# A minibinder on a WH1 domain

The starting design is a 63-residue minibinder that lays two helices and their connecting loop across the strands and loops of its target, a WH1 domain-containing protein.

Target sequence: MCPLQKVQFQSCIATVKSDEQSICQARAAVMVYDDANKKWVPAGGSTGFSRVHIYHHTGNNAFRVVGRKIQDHQVVINCAIPKGLKYNQATQTFHQWRDARQVYGLNFGSKEDANVFATCMLSSSTT

Starting binder sequence: PKKFSEEELKERERYLKYLSRRAQRVLDNGFENLSKEEYEEFNELATQIPKVWIAIVDSKALQ

Folding the sequences together gives this model.
Amino acid sequence: MCPLQKVQFQSCIATVKSDEQSICQARAAVMVYDDANKKWVPAGGSTGFSRVHIYHHTGNNAFRVVGRKIQDHQVVINCAIPKGLKYNQATQTFHQWRDARQVYGLNFGSKEDANVFATCMLSSSTT
Amino acid sequence: PKKFSEEELKERERYLKYLSRRAQRVLDNGFENLSKEEYEEFNELATQIPKVWIAIVDSKALQ
């Protein structure tokens, strides 16, 4: 059962390409802001922790965030990290940023994971 | 975006710090352990924080 056109690249088969390398990973509950209901909801529709990577495309020096649920491997986040991204460390374990379409949030499982991810995110958005 | 005075920025930065401290206290027990009431409190704070933060950032980008 191959992926559907829009959903398949994010939920079923979003994989690391041969020219991408993970440069950090962290465990976090991935959230998106539901503007219609004015509340944060779990990305991908269900609660739970995800393993969240920053991938570096070495050919074009681009970075993206990809996260998969630990339980079932559903891709719940796949977003670019542009230069100049504004990244808000709202608390020691809850960080957030936005793009043109969505506001993303990460509830990290530990302060250590949060610090590692924030350092990598800030480096990725400045290089 | 609105350009804030220096005093307005200081007030908003203080408020942002206050919201962040409250959100941190809610999360001190671990996000996975929040009661329904604590999750709702977190959600209210997490909704306000980005709005205040973005207004500050946008104001500072204006000259």

The binder's first helix runs beside the target loop from Ala90 to Gln92. Its second helix covers target Trp40 and Phe94, then continues toward Lys86 and Arg98. All structures and outcomes here are computed rather than measured, so real binding may differ. Each mutant is built on and compared with the reference, meaning the best design so far.

## The two helices and their connecting loop

Would the binder mutant with Ala23→Leu and Val52→Leu bind more weakly than the starting design, or more strongly?

Prediction: Much more strongly, most likely. Ala23 only grazes target Thr91, whereas leucine rests against both Thr91 and Phe94. Position 52 makes no lasting target contact either way, so added hydrophobic packing at 23 is the likelier cause, though it is not isolated. Both replacements enter the reference.

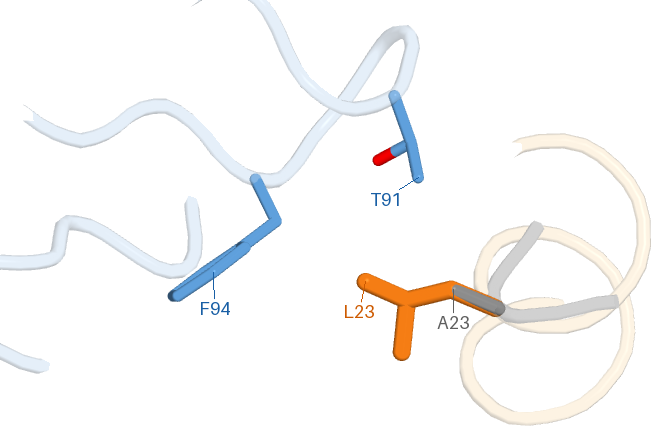
Ala23→Leu beside target Thr91 and Phe94, with the old side chain gray, the new one orange and target residues blue. These views use one predicted model apiece and draw its polar contacts as dashes; the discussion ignores those that don't recur across predictions.

Do Glu32→Ser and Trp53→Phe weaken or strengthen the binder's grip?

Prediction: They weaken it. Serine gives up the contact with target Phe49, and neighbouring binder Phe31 loses target Ala29 and Asn107. Phe53 keeps tryptophan's partners, target Lys86, Tyr87 and Asn88. A loosened binder loop may be responsible, but the smaller ring could also matter.

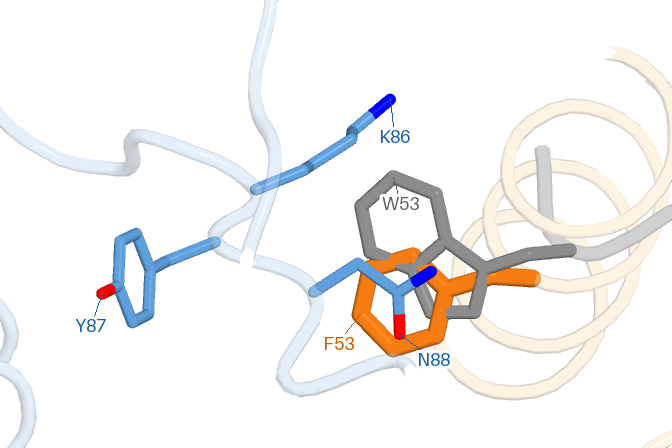
Trp53→Phe beside target Lys86, Tyr87 and Asn88.

If only mutants that improve binding are worth making, does Ser20→Val with Phe42→Met qualify?

Prediction: It doesn't; expected binding drops sharply. In the reference, Ser20 hydrogen-bonds to the backbone of target Ala90, and Phe42 lies against target Trp40 and Phe94. The replacements remove a hydroxyl and an aromatic ring, but the mutant cannot be placed reliably, so its contacts are unknown.

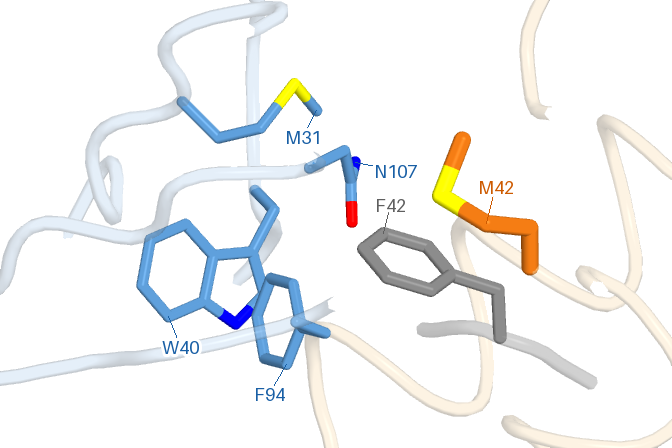
Phe42→Met among target Met31, Trp40, Phe94 and Asn107.

How does Asn43→Glu affect the bound state?

Prediction: The modelled complex is greatly destabilised. Asn43 touches target Lys39 and hydrogen-bonds to the backbone of Trp40, while glutamate only brushes them. Its charged side chain cannot donate a hydrogen bond as an amide can, which may explain the loss. A new salt bridge from binder Asp58 to target Arg98 does not compensate.

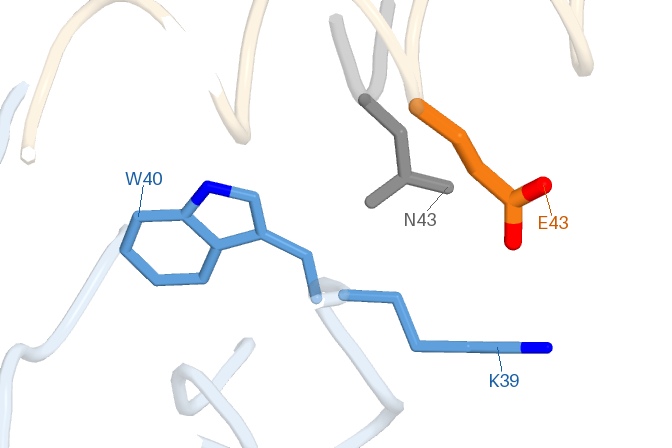
Asn43→Glu beside target Lys39 and Trp40.

Would Glu32→Ser with Trp53→Tyr make binding weaker or stronger?

Prediction: Far weaker, most likely. No dependable arrangement emerges to show what becomes of the contacts with target Phe49 and Lys86 through Asn88. This mutant differs from the earlier Ser32 mutant only by tyrosine's hydroxyl, suggesting that a polar tip suits position 53 poorly in this background.

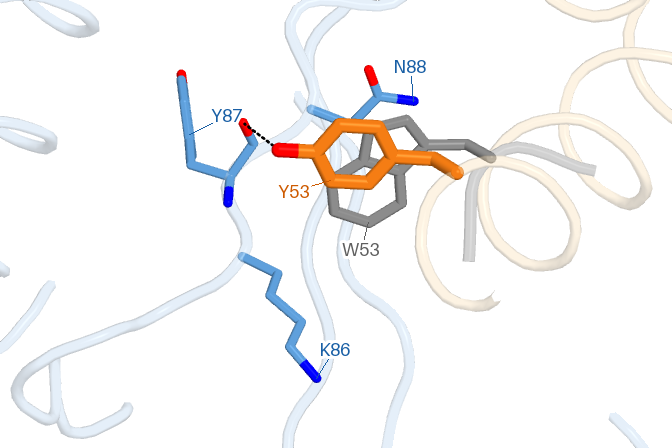
Trp53→Tyr beside target Lys86, Tyr87 and Asn88.

## Around target Trp40 and Phe94

Do Phe42→Met and Ile49→Thr loosen or tighten the grip?

Prediction: They loosen it greatly, leaving the binder's position uncertain. Ile49 only skims target Asn88, Ala90 and Gln96, while Phe42 sits against target Trp40 and Phe94. A second setback involving Met42 casts suspicion on losing the ring, although threonine might also unsettle the helix.

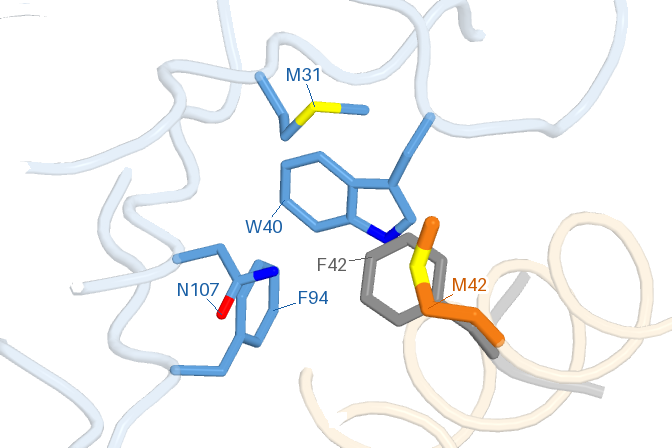
Phe42→Met with target Met31, Trp40, Phe94 and Asn107.

Does Phe42→Trp with Asn43→Gln qualify as an improvement?

Prediction: It qualifies; computed binding rises substantially. The larger ring keeps target Trp40 and Phe94 and also reaches Met31 and Asn107. Gln43 preserves the contact with target Lys39 and the bond to Trp40's backbone, and adds packing against Trp40. Either replacement could supply the gain, and both join the reference.

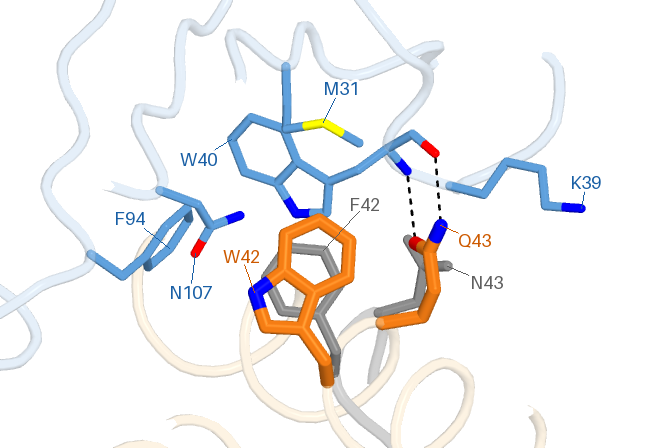
Phe42→Trp and Asn43→Gln among target Met31, Lys39, Trp40, Phe94 and Asn107.

What do Phe31→Val and Gln43→Phe do to the bound state?

Prediction: They severely destabilise it, and no trustworthy placement remains. Valine offers less surface than Phe31 spreads over target Ala29, Met31 and Asn107. Phe43 lacks the amide that bonds to the backbone of target Trp40. Both losses plausibly contribute.

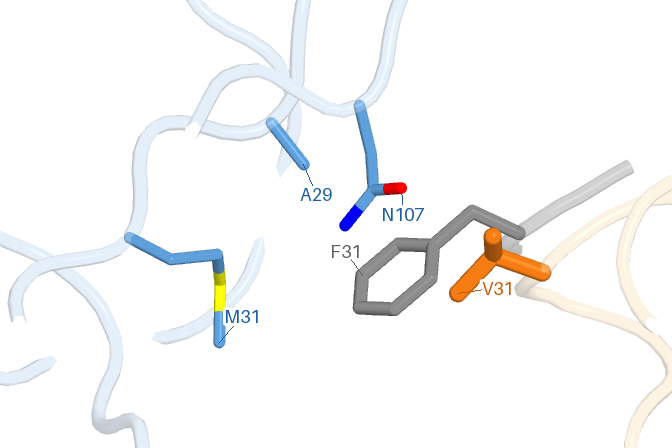
Phe31→Val near target Ala29, Met31 and Asn107, with the mutant laid onto the reference pose.

Would a mutant carrying Leu23→Glu and Ala46→Pro bind less tightly or more tightly?

Prediction: Much less tightly, in all likelihood. Leu23 rests on target Thr91, and Ala46 nestles against target Trp40 and Phe94, its backbone hydrogen-bonded to Trp40. Glutamate brings charge to a packing position and proline tends to distort helices, but without a reliable mutant structure these explanations remain inferences.

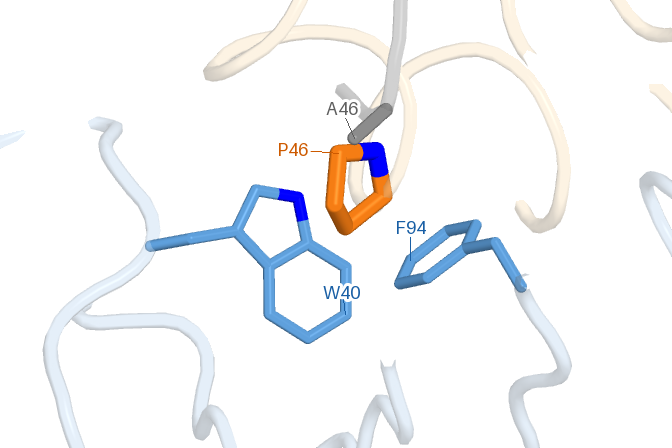
Ala46→Pro near target Trp40 and Phe94, with the mutant laid onto the reference pose.

Is the grip weakened or strengthened by Trp42→Met with Trp53→Gln?

Prediction: It is greatly weakened, with no clear way of docking. Trp42 covers target Met31, Trp40, Phe94 and Asn107, and Trp53 covers target Lys86 through Asn88. Exchanging both broad rings for flexible chains probably sacrifices packing at two separate patches.

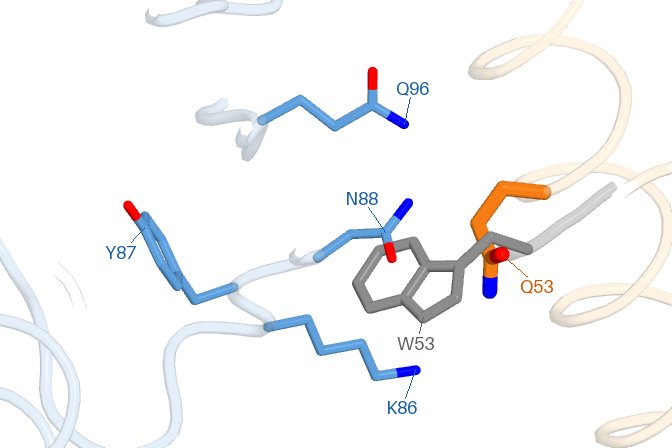
Trp53→Gln beside target Lys86, Tyr87, Asn88 and Gln96.

## The strand surface and its edges

On a budget reserved for better binders, does Pro50→Val qualify?

Prediction: It does; expected binding goes up. Proline touches only target Gln96, while valine also reaches Trp40 and Val103. Nearby, binder Thr47 gains a hydrogen bond to target Trp40, and the backbone bond of binder Ala46 switches from Trp40 to Gln96. Added nonpolar contact and a more regular helix may both help. Val50 is carried forward.

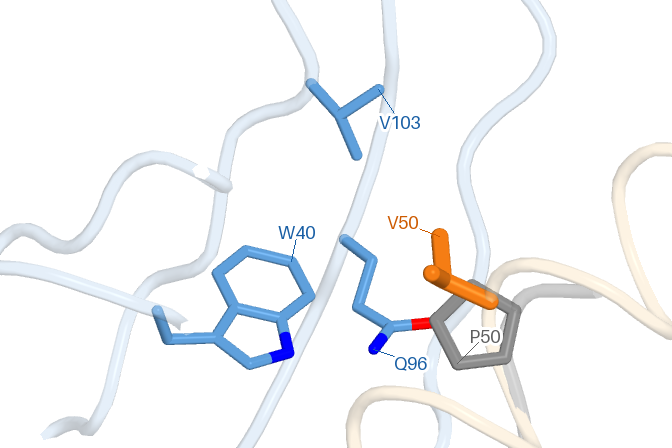
Pro50→Val among target Trp40, Gln96 and Val103.

How does the bound state respond to Leu23→Met and Phe31→Ala?

Prediction: It is destabilised. Methionine retains leucine's contacts with target Thr91 and Phe94, but alanine loses target Ala29 and scarcely reaches Asn107. The missing ring seems the likelier cause, though contacts along the second helix also shift.

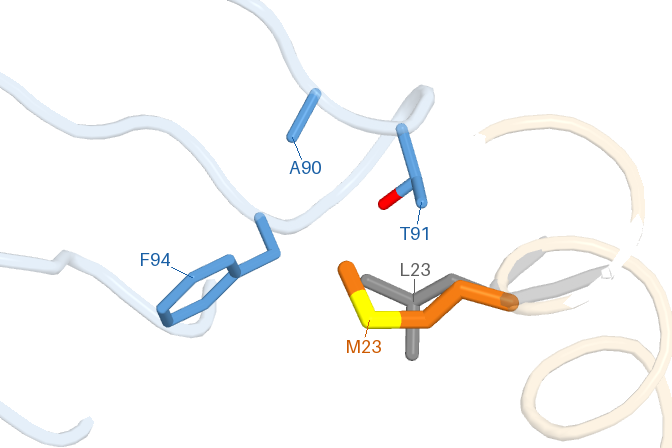
Leu23→Met beside target Ala90, Thr91 and Phe94.

Would Gln24→Leu with Phe31→Val give weaker or stronger binding than the reference?

Prediction: Weaker, most likely. Leu24 still touches target Thr91 but loses both the packing against Gln92 and the hydrogen bond to its backbone. Val31 keeps target Asn107 but misses Ala29. Each replacement sheds contacts, and their effects cannot be separated.

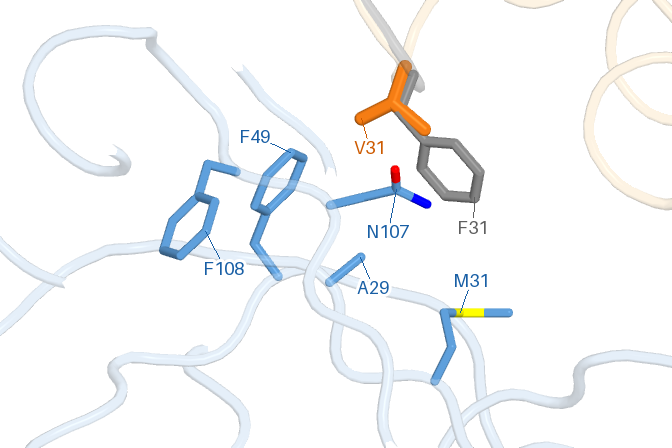
Phe31→Val among target Ala29, Met31, Phe49, Asn107 and Phe108.

## The contact face of the second helix

Does Trp42→Phe weaken or strengthen the grip?

Prediction: Neither; the modelled grip is essentially unchanged. Both rings touch target Met31 and Phe94, with phenylalanine trading Trp40 for Asn107. Either aromatic seems adequate, hinting that Gln43 mattered in the earlier paired gain, although the background now differs. The reference keeps Trp42.

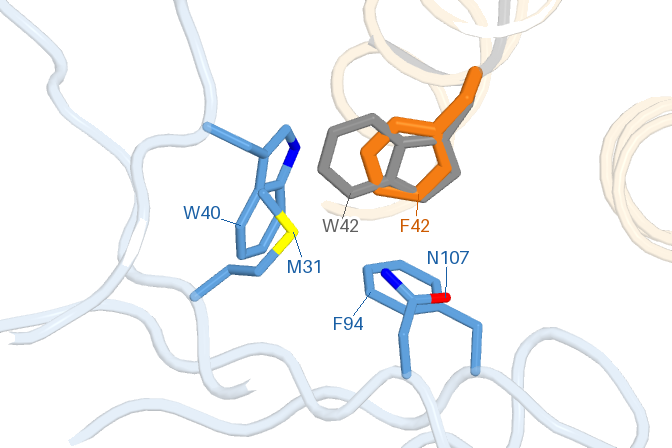
Trp42→Phe among target Met31, Trp40, Phe94 and Asn107.

Does Ala46→Gly earn a place by improving binding?

Prediction: It doesn't; computed binding is flat. Glycine loses alanine's packing against target Trp40 and Phe94, and its backbone bonds to Trp40 instead of Gln96. Other shifts, including a salt bridge from binder Lys51 to target Asp35, may offset the missing methyl group. Ala46 stays.

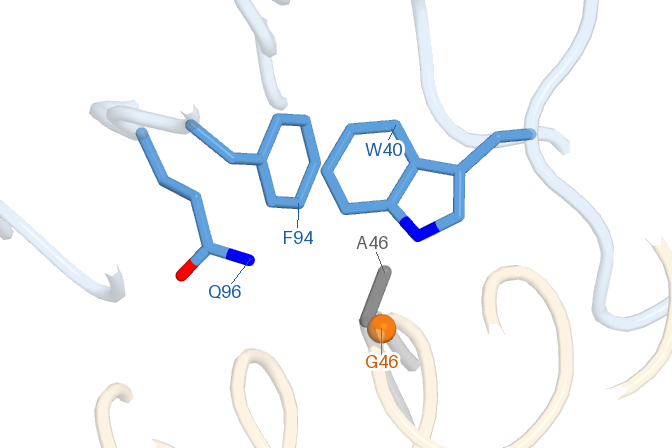
Ala46→Gly beside target Trp40, Phe94 and Gln96.

What is the impact of Ala46→Asp and Asp58→Ala on the bound state?

Prediction: It is strongly destabilised, and its geometry becomes uncertain. Aspartate would push a larger, charged group against target Trp40 and Phe94, where alanine fits, probably at a high cost. Ala58 also forfeits the salt bridge to target Arg98.

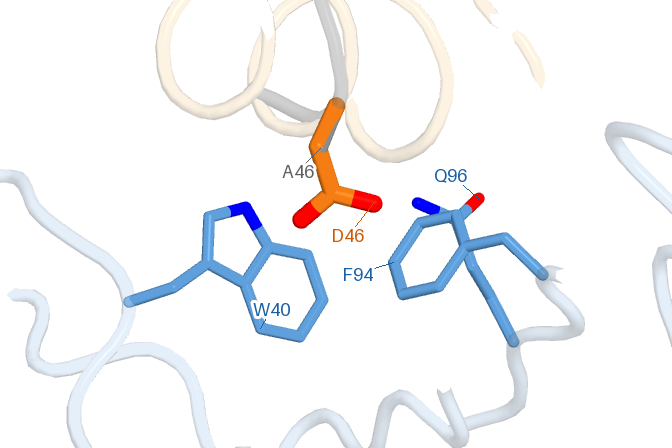
Ala46→Asp near target Trp40, Phe94 and Gln96, with the mutant laid onto the reference pose.

Would the Val50→Leu mutant bind more weakly or more strongly?

Prediction: Probably neither; the two are roughly equal. Leucine keeps target Trp40, Gln96 and Val103, adds Tyr33 and bonds through its backbone to Gln96, while binder Lys51 leaves Tyr33. The contacts do not clearly explain why nothing is gained. Val50 stays.

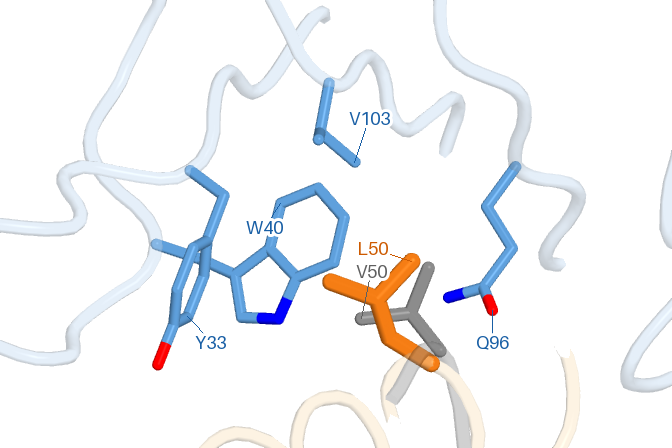
Val50→Leu among target Tyr33, Trp40, Gln96 and Val103.

## The whole interface

The best design combines Ala23→Leu, Phe42→Trp, Asn43→Gln, Pro50→Val and Val52→Leu. Its interface is modelled with confidence, and it is predicted to bind far better than the start.

Final binder sequence: PKKFSEEELKERERYLKYLSRRLQRVLDNGFENLSKEEYEEWQELATQIVKLWIAIVDSKALQ

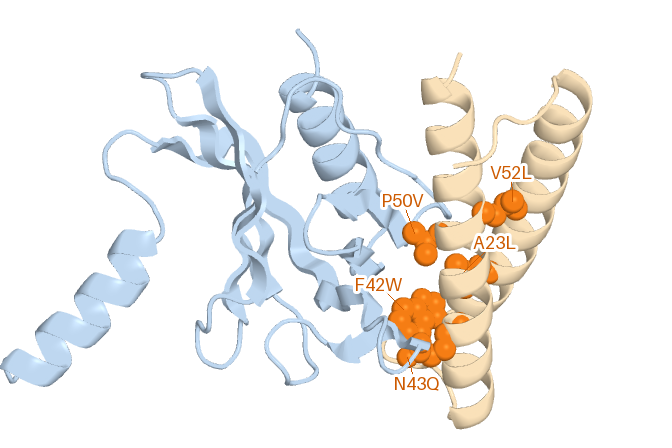
The final complex, with the target pale blue, the binder pale orange and side chains that differ from the start as orange spheres.

The predictions favor a binder centred on target Trp40 and Phe94. On the binder, that means an aromatic ring at 42, a hydrogen-bonding amide at 43, alanine or glycine at 46, and valine or leucine at 50. Evidence from paired replacements also favors a sizeable hydrophobic side chain at 23 and keeping the outer contacts made by Ser20, Gln24, Phe31, Glu32 and Trp53.

The clearest thing to avoid is glutamate at 43. Less certainly, because each comes with a second replacement, the predictions disfavor methionine at 42, phenylalanine at 43, proline or aspartate at 46, glutamate at 23, smaller residues at 31, and tyrosine or glutamine at 53.